Designing a nanobody against a GIY-YIG nuclease family protein

The target was a GIY-YIG nuclease family protein from Actinomycetes, possibly a single domain of it: MRVKVLQEGPLFKFSDWPNDLVPDIAIGVYTVWHGDMLLYAGMSGRELRPEQLEIQPGQPRKPQGLWTRLRAHASGRRSGDQFNVYICDRLVIPTLTPEQQADLGRGHLSLDQLTRDYIRKHLGYRFLTCTSASKAREIESVVRAGGLRAGPPYLNPLRGPVLGLAVGLESDVVDVESPVMKPG

The starting nanobody, numbered sequentially along its chain, was: QVQLVESGGGLVQAGGSLRLSCAASGFTSSDEEMRWYRQAPGKEREWVAAISDDGGQTYYADSVKGRFTISRDNAKNTVYLQMNSLKPEDTAVYYCNVQDIYSGSSNSKYWGQGTQVTVSA

Folding the sequences together gives this model.
Amino acid sequence: MRVKVLQEGPLFKFSDWPNDLVPDIAIGVYTVWHGDMLLYAGMSGRELRPEQLEIQPGQPRKPQGLWTRLRAHASGRRSGDQFNVYICDRLVIPTLTPEQQADLGRGHLSLDQLTRDYIRKHLGYRFLTCTSASKAREIESVVRAGGLRAGPPYLNPLRGPVLGLAVGLESDVVDVESPVMKPG
Amino acid sequence: QVQLVESGGGLVQAGGSLRLSCAASGFTSSDEEMRWYRQAPGKEREWVAAISDDGGQTYYADSVKGRFTISRDNAKNTVYLQMNSLKPEDTAVYYCNVQDIYSGSSNSKYWGQGTQVTVSA
């Protein structure tokens, strides 16, 4: 099953970013790892339409989807990137020395740079591409629920806040029908 | 120093039940997510169940849903795994785990020594 690639596939280091194996325009799911510990799972490319996934000769193409999401994570910038906020809050800030705290206050040190350094030094990722956002969301949901041998990711909220949580009508139809019903 | 001690394993016939315990010391377990993993001979360790710090959220691998129940008693710093309707494929060494993600450390240093569960056909 393709979901297993997110644990058993090639592990790419953030220190090696950029990565030519990540398509410039793609919908997909990724996992972030510290050694064997699954820290985070996400998806990207929700806004992409099928026609945008096709290569258009002669037209300029801006990266979109997986590429831009992983680039943002590799940058360590917390603004607009919840993963970087989690890394900083949970893994960087608890290790700060009093001297580092003082340097942050003086503007001599940056949390974004410390977050980038942590990510590049310690973390790797795996990914897979999908032909639709609904499939990517399904795979992400499985991973976040503990579908990989490593168990659920440590940094994602458990199940996350769910708007309209369990309105009571869902059975187990998560596959094909989800793309029609979920505008994204 | 964190120490985790699993107990309650044993030999049981298929369809039987066992209750595993994991006693924690060296930290207050009430502040940490606790997990059970298992490792069958010749296989890689796999996640079985997780419970949130306050016990309000529980999660299970598909292979054990409906048969296993994780719980915790924070006053005793102990996590439990009730295993019902056991099958021969549940045979494994069972480990409890806590991950100190705040230190940025890898996960393997917070494992117990394990307790053997053997389910005979």
């Amino acid at each position: 099953m393709r979901v297993k690639v997110l644990q058993e596939g090639p592990l790419f280091k953030f220190s090696d970013w950029p990565n030519d194996l990540v398509p410039d325009i793609a919908i997909g799911v990724y996992t972030v790892w510290h050694g064997d510990m699954l820290l985070y799972a996400g998806m990207s490319g929700r806004e992409l339409r099928p026609e945008q996934l096709e290569i258009q000769p002669g037209q300029p193409r801006k990266p979109q989807g997986l590429w831009t999401r992983l680039r943002a994570h590799a940058s360590g910038r917390r603004s607009g990137d919840q993963f970087n906020v989690y890394i900083c809050d949970r893994l960087v800030i608890p290790t700060l020395t009093p001297e580092q705290q003082a340097d942050l206050g003086r503007g001599h040190l940056s949390l974004d740079q410390l977050t980038r350094d942590y990510i590049r030094k310690h973390l790797g990722y795996r990914f897979l591409t999908c032909t639709s956002a609904s499939k990517a969301r399904e795979i992400e949901s499985v991973v976040r629920a503990g579908g990989l041998r490593a168990g659920p990711p440590y940094l994602n909220p458990l199940r996350g806040p769910v708007l309209g949580l369990a309105v009571g009508l869902e059975s187990d139809v998560v596959d094909v029908e989800s793309p029609v019903m979920k505008p994204g | 120093q964190v120490q985790l001690v699993e107990s309650g394993g044993g030999l049981v016939q298929a369809g039987g039940s066992l209750r595993l315990s994991c006693a924690a010391s060296g930290f207050t377990s009430s502040d940490e997510e606790m997990r059970w993993y298992r490792q069958a001979p010749g296989k890689e360790r796999e996640w079985v169940a997780a419970i949130s710090d306050d016990g309000g959220q529980t999660y299970y691998a598909d292979s054990v849903k409906g048969r296993f129940t994780i719980s915790r008693d924070n006053a005793k710093n102990t996590v439990y795994l009730q295993m019902n309707s056991l099958k021969p494929e549940d045979t494994a060494v069972y480990y409890c785990n806590v991950q100190d993600i705040y230190s940025g450390s890898s996960n393997s240093k917070y494992w117990g020594q394990g307790t053997q569960v053997t389910v005979s056909a």

Every structure and outcome here reflects a computer model's view of the interface, not an experiment.

1. With R35->L/S105->G in the nanobody, predicted affinity decreased sharply. R35, in CDR1, had hydrogen-bonded to target Y154 and to the backbone of A150 and P152, which a leucine side chain cannot do. S105, in CDR3, had only grazed target H34. The design could not be placed reliably, and the lost arginine seemed the likelier cause, though the two replacements were not separated.

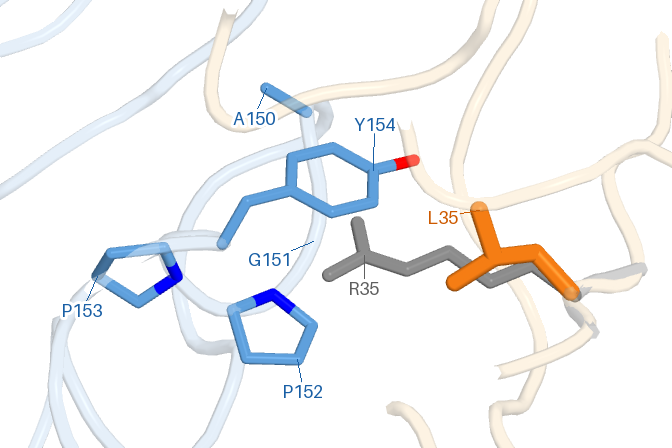
R35->L overlaid on the parent's pose, with the old side chain gray, the new one orange and target A150 through Y154 blue. In every panel, a dashed line is a polar contact in that particular model; the text counts only contacts that most of the models share.

2. N107->L, in CDR3, increased predicted affinity. The asparagine had no lasting contact, whereas leucine settled against target M37, L39 and Y154, probably because a nonpolar side chain suited this hydrophobic patch. Binder E33, R35 and Y37 also found new hydrogen bonds, while R35 gave up its bond to target A150. This design became the parent sequence.

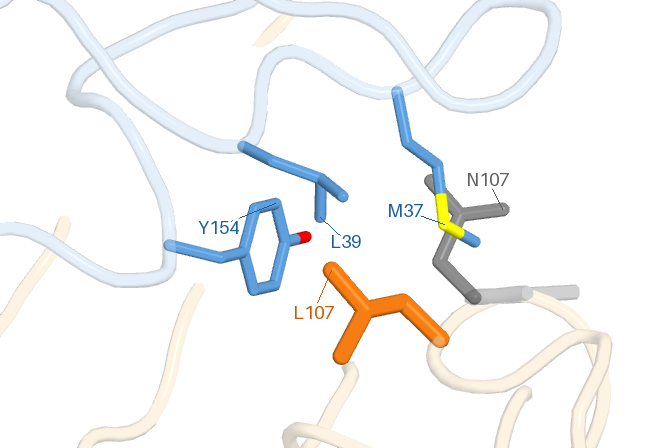
N107->L beside target M37, L39 and Y154, with the old binder overlaid on the new pose.

3. G104->D brought a large decrease in predicted affinity. In the parent sequence, the backbone of this CDR3 glycine hydrogen-bonded to target Y118; with aspartate, no convincing complex emerged. Glycine takes little room and allows unusual backbone angles, and the loop may have needed either property.

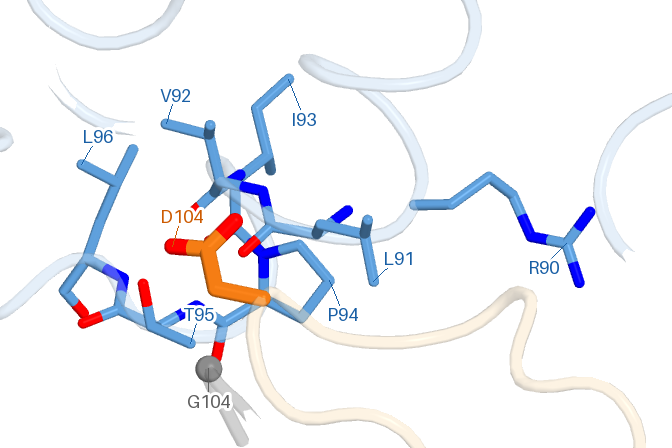
G104->D overlaid on the parent's pose, near target R90 through L96.

4. Predicted affinity decreased steeply with Q57->D/G104->H. In CDR2, Q57 had rested against target L158 and R159, and aspartate formed a salt bridge with R159. Histidine at 104, however, lost the backbone bond to target Y118 and found no stable partner, and the binder shifted. This fitted a preference for glycine at 104, although Q57->D could have contributed.

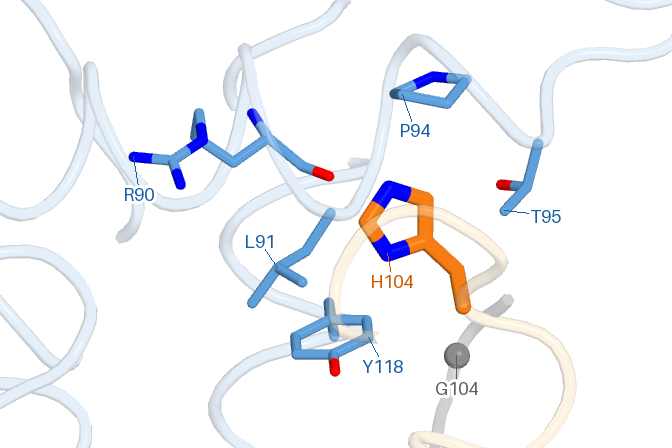
G104->H with target R90, L91, P94, T95 and Y118.

5. S105->P left predicted affinity about the same. Where serine had brushed target H34, proline lay against T95 and Y118 and made a backbone hydrogen bond to Y118. The added contacts brought no evident benefit, and the replacement was not kept.

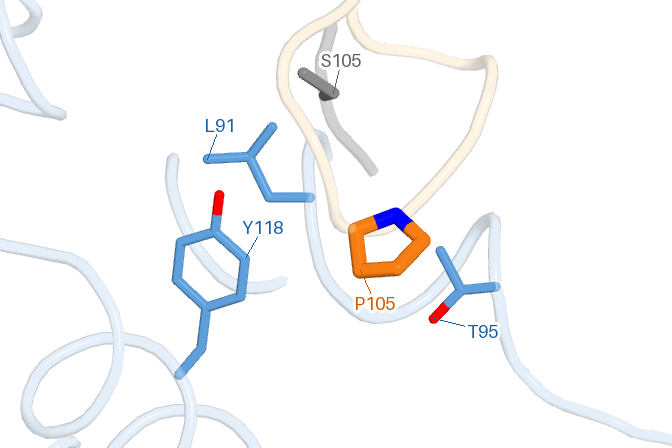
S105->P near target L91, T95 and Y118, with the old binder overlaid on the new pose.

6. The CDR3 pair Q99->A/S105->L increased predicted affinity. Leucine at 105 reached target M37, L39 and L91, extending the hydrophobic contact made by binder L107. Alanine at 99 still touched target Y154 but lost glutamine's hydrogen bond to R90, which now formed a salt bridge with binder D100. Either replacement could have driven the gain, and both entered the parent sequence.

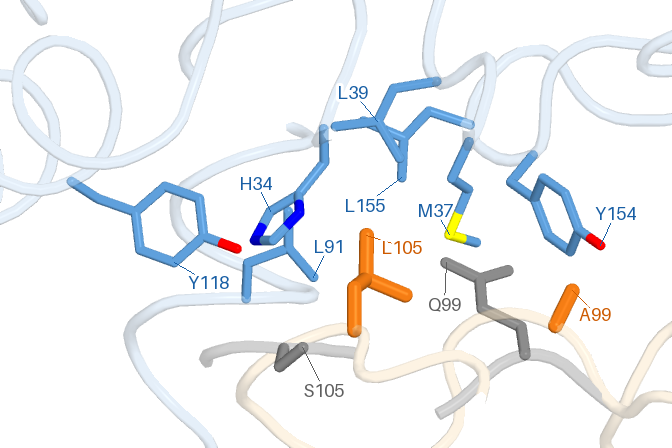
Q99->A/S105->L among target residues including M37, L39, L91 and Y154.

7. For S52->D/N97->S, predicted affinity decreased greatly. S52, in CDR2, had only skimmed target L158 and R159, while N97, at the base of CDR3, had hydrogen-bonded to target Y154. Serine may have been too short to keep that bond, but with two replacements and no dependable structure, the cause stayed open.

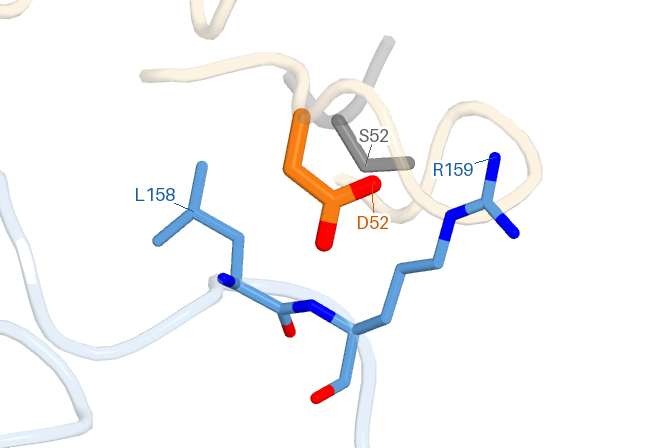
S52->D overlaid on the parent's pose, beside target L158 and R159.

8. R35->M on its own caused a large decrease in predicted affinity. Arginine had hydrogen-bonded to the backbone of target P152 and P153 and leaned on Y154; with methionine, the binder's position became uncertain. Methionine is also long and flexible, so the result suggested that arginine's charged, hydrogen-bonding tip was what mattered.

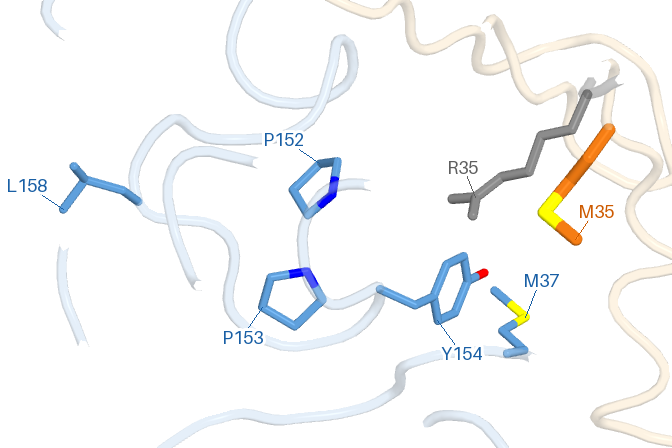
R35->M with target M37, P152, P153, Y154 and L158.

9. Predicted affinity held roughly steady with A99->L/D100->L. Leucine at 99 added target M37 to the existing contact with Y154, while leucine at 100 lost the salt bridge to target R90 and gained nothing in its place. The binder also moved. Gains and losses may have cancelled, and the parent sequence stayed as it was.

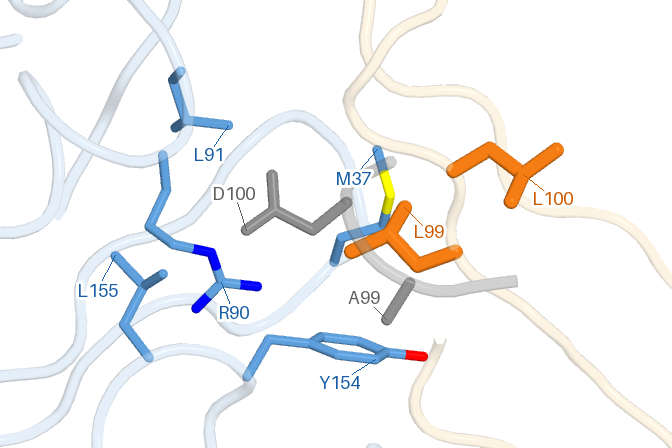
A99->L/D100->L with target M37, R90, L91, Y154 and L155.

10. D54->G, in CDR2, made little difference to predicted affinity. Removing the aspartate erased a salt bridge with target R159, and the binder shifted so that its R35 bonded to the backbone of target A150 rather than P153. The salt bridge seemed dispensable, perhaps because charges near a surface are also well served by water.

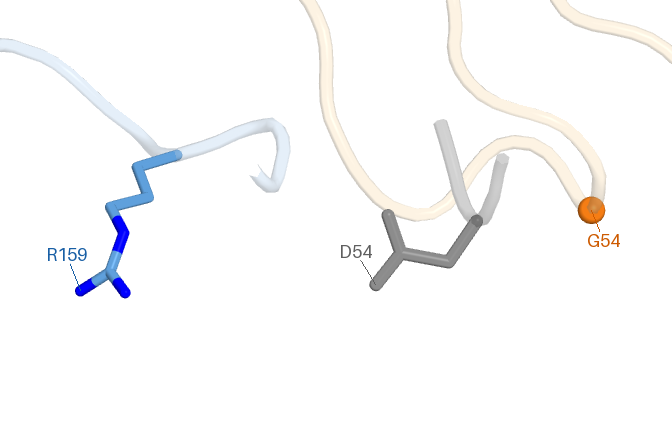
D54->G beside target R159.

11. After R35->G/S52->Y, predicted affinity decreased sharply. Glycine removed the whole side chain that had bonded to the backbone of target P152 and P153, and tyrosine added bulk where serine had lightly touched target L158 and R159. No reliable binding mode was found. Given design 8, losing R35 was probably enough, so little could be learned about the tyrosine.

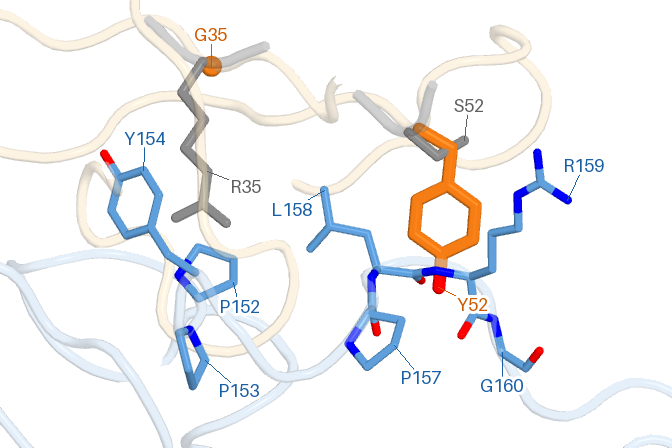
R35->G/S52->Y overlaid on the parent's pose, near target P152 through Y154 and P157 through G160.

12. D53->Q/L105->F left predicted affinity essentially unchanged. Glutamine lost the salt bridge from CDR2 to target R159. Phenylalanine left the patch of target M37, L39 and L91 and only grazed T95 and H122 as the binder shifted. The contacts did not readily explain why these losses cost so little, but they cast doubt on L105 being essential. Neither replacement was kept.

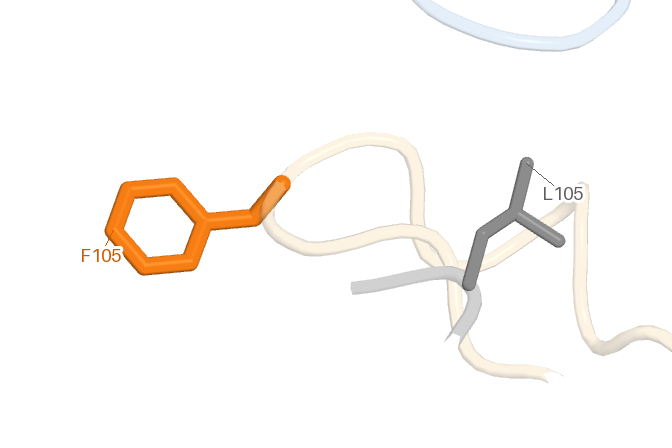
L105->F with the old binder overlaid on the new pose and no target residue near enough to draw.

13. A large decrease in predicted affinity followed R35->L/D100->M. In a shifted complex, leucine still touched target Y154 but made none of arginine's bonds to the target backbone, and methionine lost the salt bridge to target R90. Since design 9 had tolerated losing that bridge, the missing hydrogen bonds at 35 were the more plausible cause.

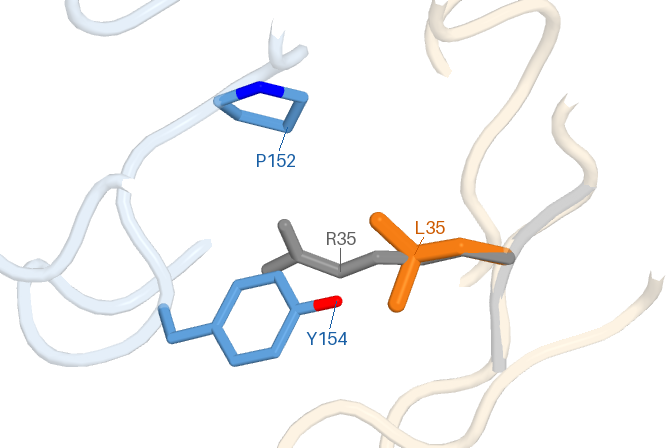
R35->L beside target P152 and Y154, with the old binder overlaid on the new pose.

14. With D100->Y, predicted affinity stayed about level. Tyrosine traded the salt bridge for packing against target R90, Y154 and L155, plus hydrogen bonds to the backbone of Y154 and L155. The two quite different side chains appeared to serve about equally well, and aspartate remained in the parent sequence.

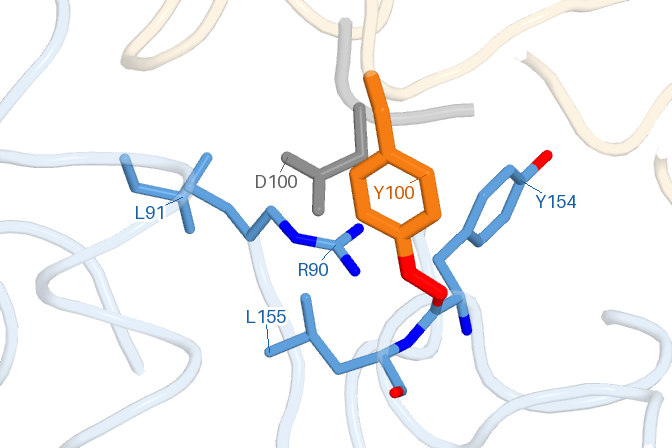
D100->Y with target R90, L91, Y154 and L155.

15. Y59->F, in CDR2, had no clear effect on predicted affinity. Tyrosine had lain against target A145 and L158 and hydrogen-bonded to the L158 backbone. Phenylalanine, lacking the hydroxyl, lost that bond but kept a ring against L158 and R159. The hydroxyl seemed optional, though removing it offered no advantage.

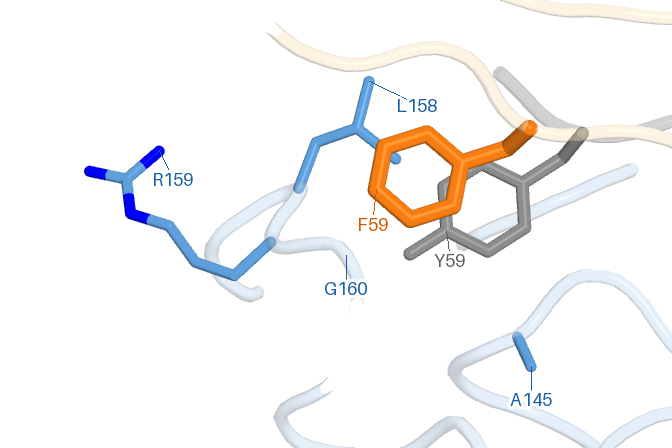
Y59->F with target A145, L158, R159 and G160.

16. Predicted affinity increased with D31->G/K109->S. Position 31, in CDR1, had no stable target contact before or after, and position 109, in CDR3, went from none to a light touch on target M37. The binder shifted, bringing its R35 and Y37 into new contacts with target A150 while its E33 let go of target L158. Direct contacts did not explain the gain, which may have come from altered loop shape. Both replacements joined the parent sequence.

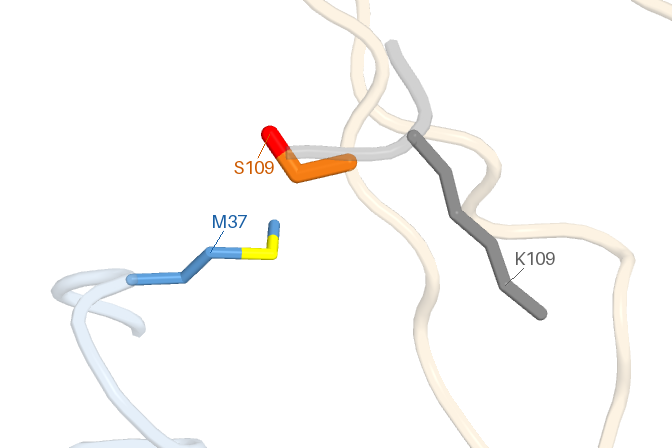
K109->S beside target M37, with the old binder overlaid on the new pose.

17. R35->V/N97->M decreased predicted affinity by a wide margin. In the parent sequence, R35 bonded to the backbone of target A150 and P152, and N97 to target Y154. Both new side chains were nonpolar and ill suited to those roles, and the complex could not be modelled with confidence. The result matched every other loss of R35, leaving the share due to N97 unknown.

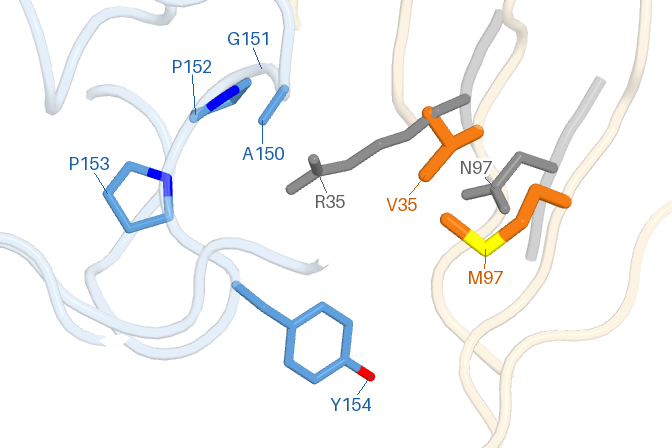
R35->V/N97->M with target A150 through Y154.

18. With S108->A/S109->V, in CDR3, predicted affinity decreased. Both serines had lightly touched target M37; alanine lost that contact, while valine sat more fully against it. The contacts did not account well for the decrease, but extra hydrophobic packing was evidently no guarantee of improvement. The parent sequence was retained.

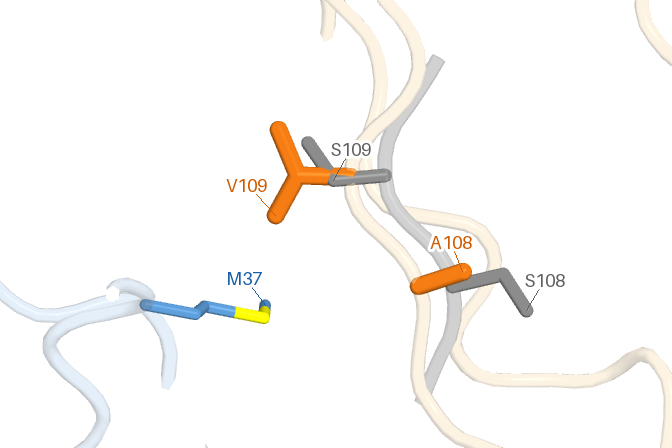
S108->A/S109->V beside target M37.

The best overall was design 16, which carried D31->G/Q99->A/S105->L/N107->L/K109->S and had a confidently modelled interface, with a large increase in predicted affinity over the start: QVQLVESGGGLVQAGGSLRLSCAASGFTSSGEEMRWYRQAPGKEREWVAAISDDGGQTYYADSVKGRFTISRDNAKNTVYLQMNSLKPEDTAVYYCNVADIYSGLSLSSYWGQGTQVTVSA

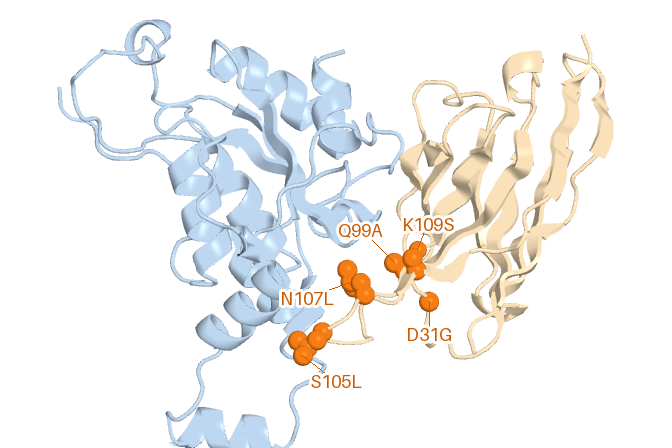
The whole final complex, with the target pale blue, the binder pale orange and the side chains that differ from the start as orange spheres.

The predictions favored a binder that gripped the target's stretch from R149 to Y154. Arginine at binder position 35 was central, hydrogen-bonding to the target backbone and lying against P152 and Y154. In the final model, the binder's framework supported it: Y37 bonded to the backbone of target A150, W47 covered target G146, G151 and P152, and E44 and E46 lay against target R149. These framework positions were never varied. Binder N97 added a hydrogen bond to target Y154 and looked worth keeping, though it was never replaced alone.

They also favored hydrophobic cover for target M37, L39 and L91. Leucine at binder position 107 supplied it and was the only single replacement to increase predicted affinity, while alanine at 99 lay against target M37 and Y154. The case for binder L105 was weaker, since it was not among the final model's main contacts. Binder positions 53, 54, 59 and 100 tolerated the loss of a salt bridge or hydrogen bond.

The changes to avoid, according to the predictions, were swapping binder R35 for glycine or a nonpolar residue and replacing G104 with aspartate or, probably, histidine. Making binder positions 108 and 109 more hydrophobic together was also disfavored, though less strongly.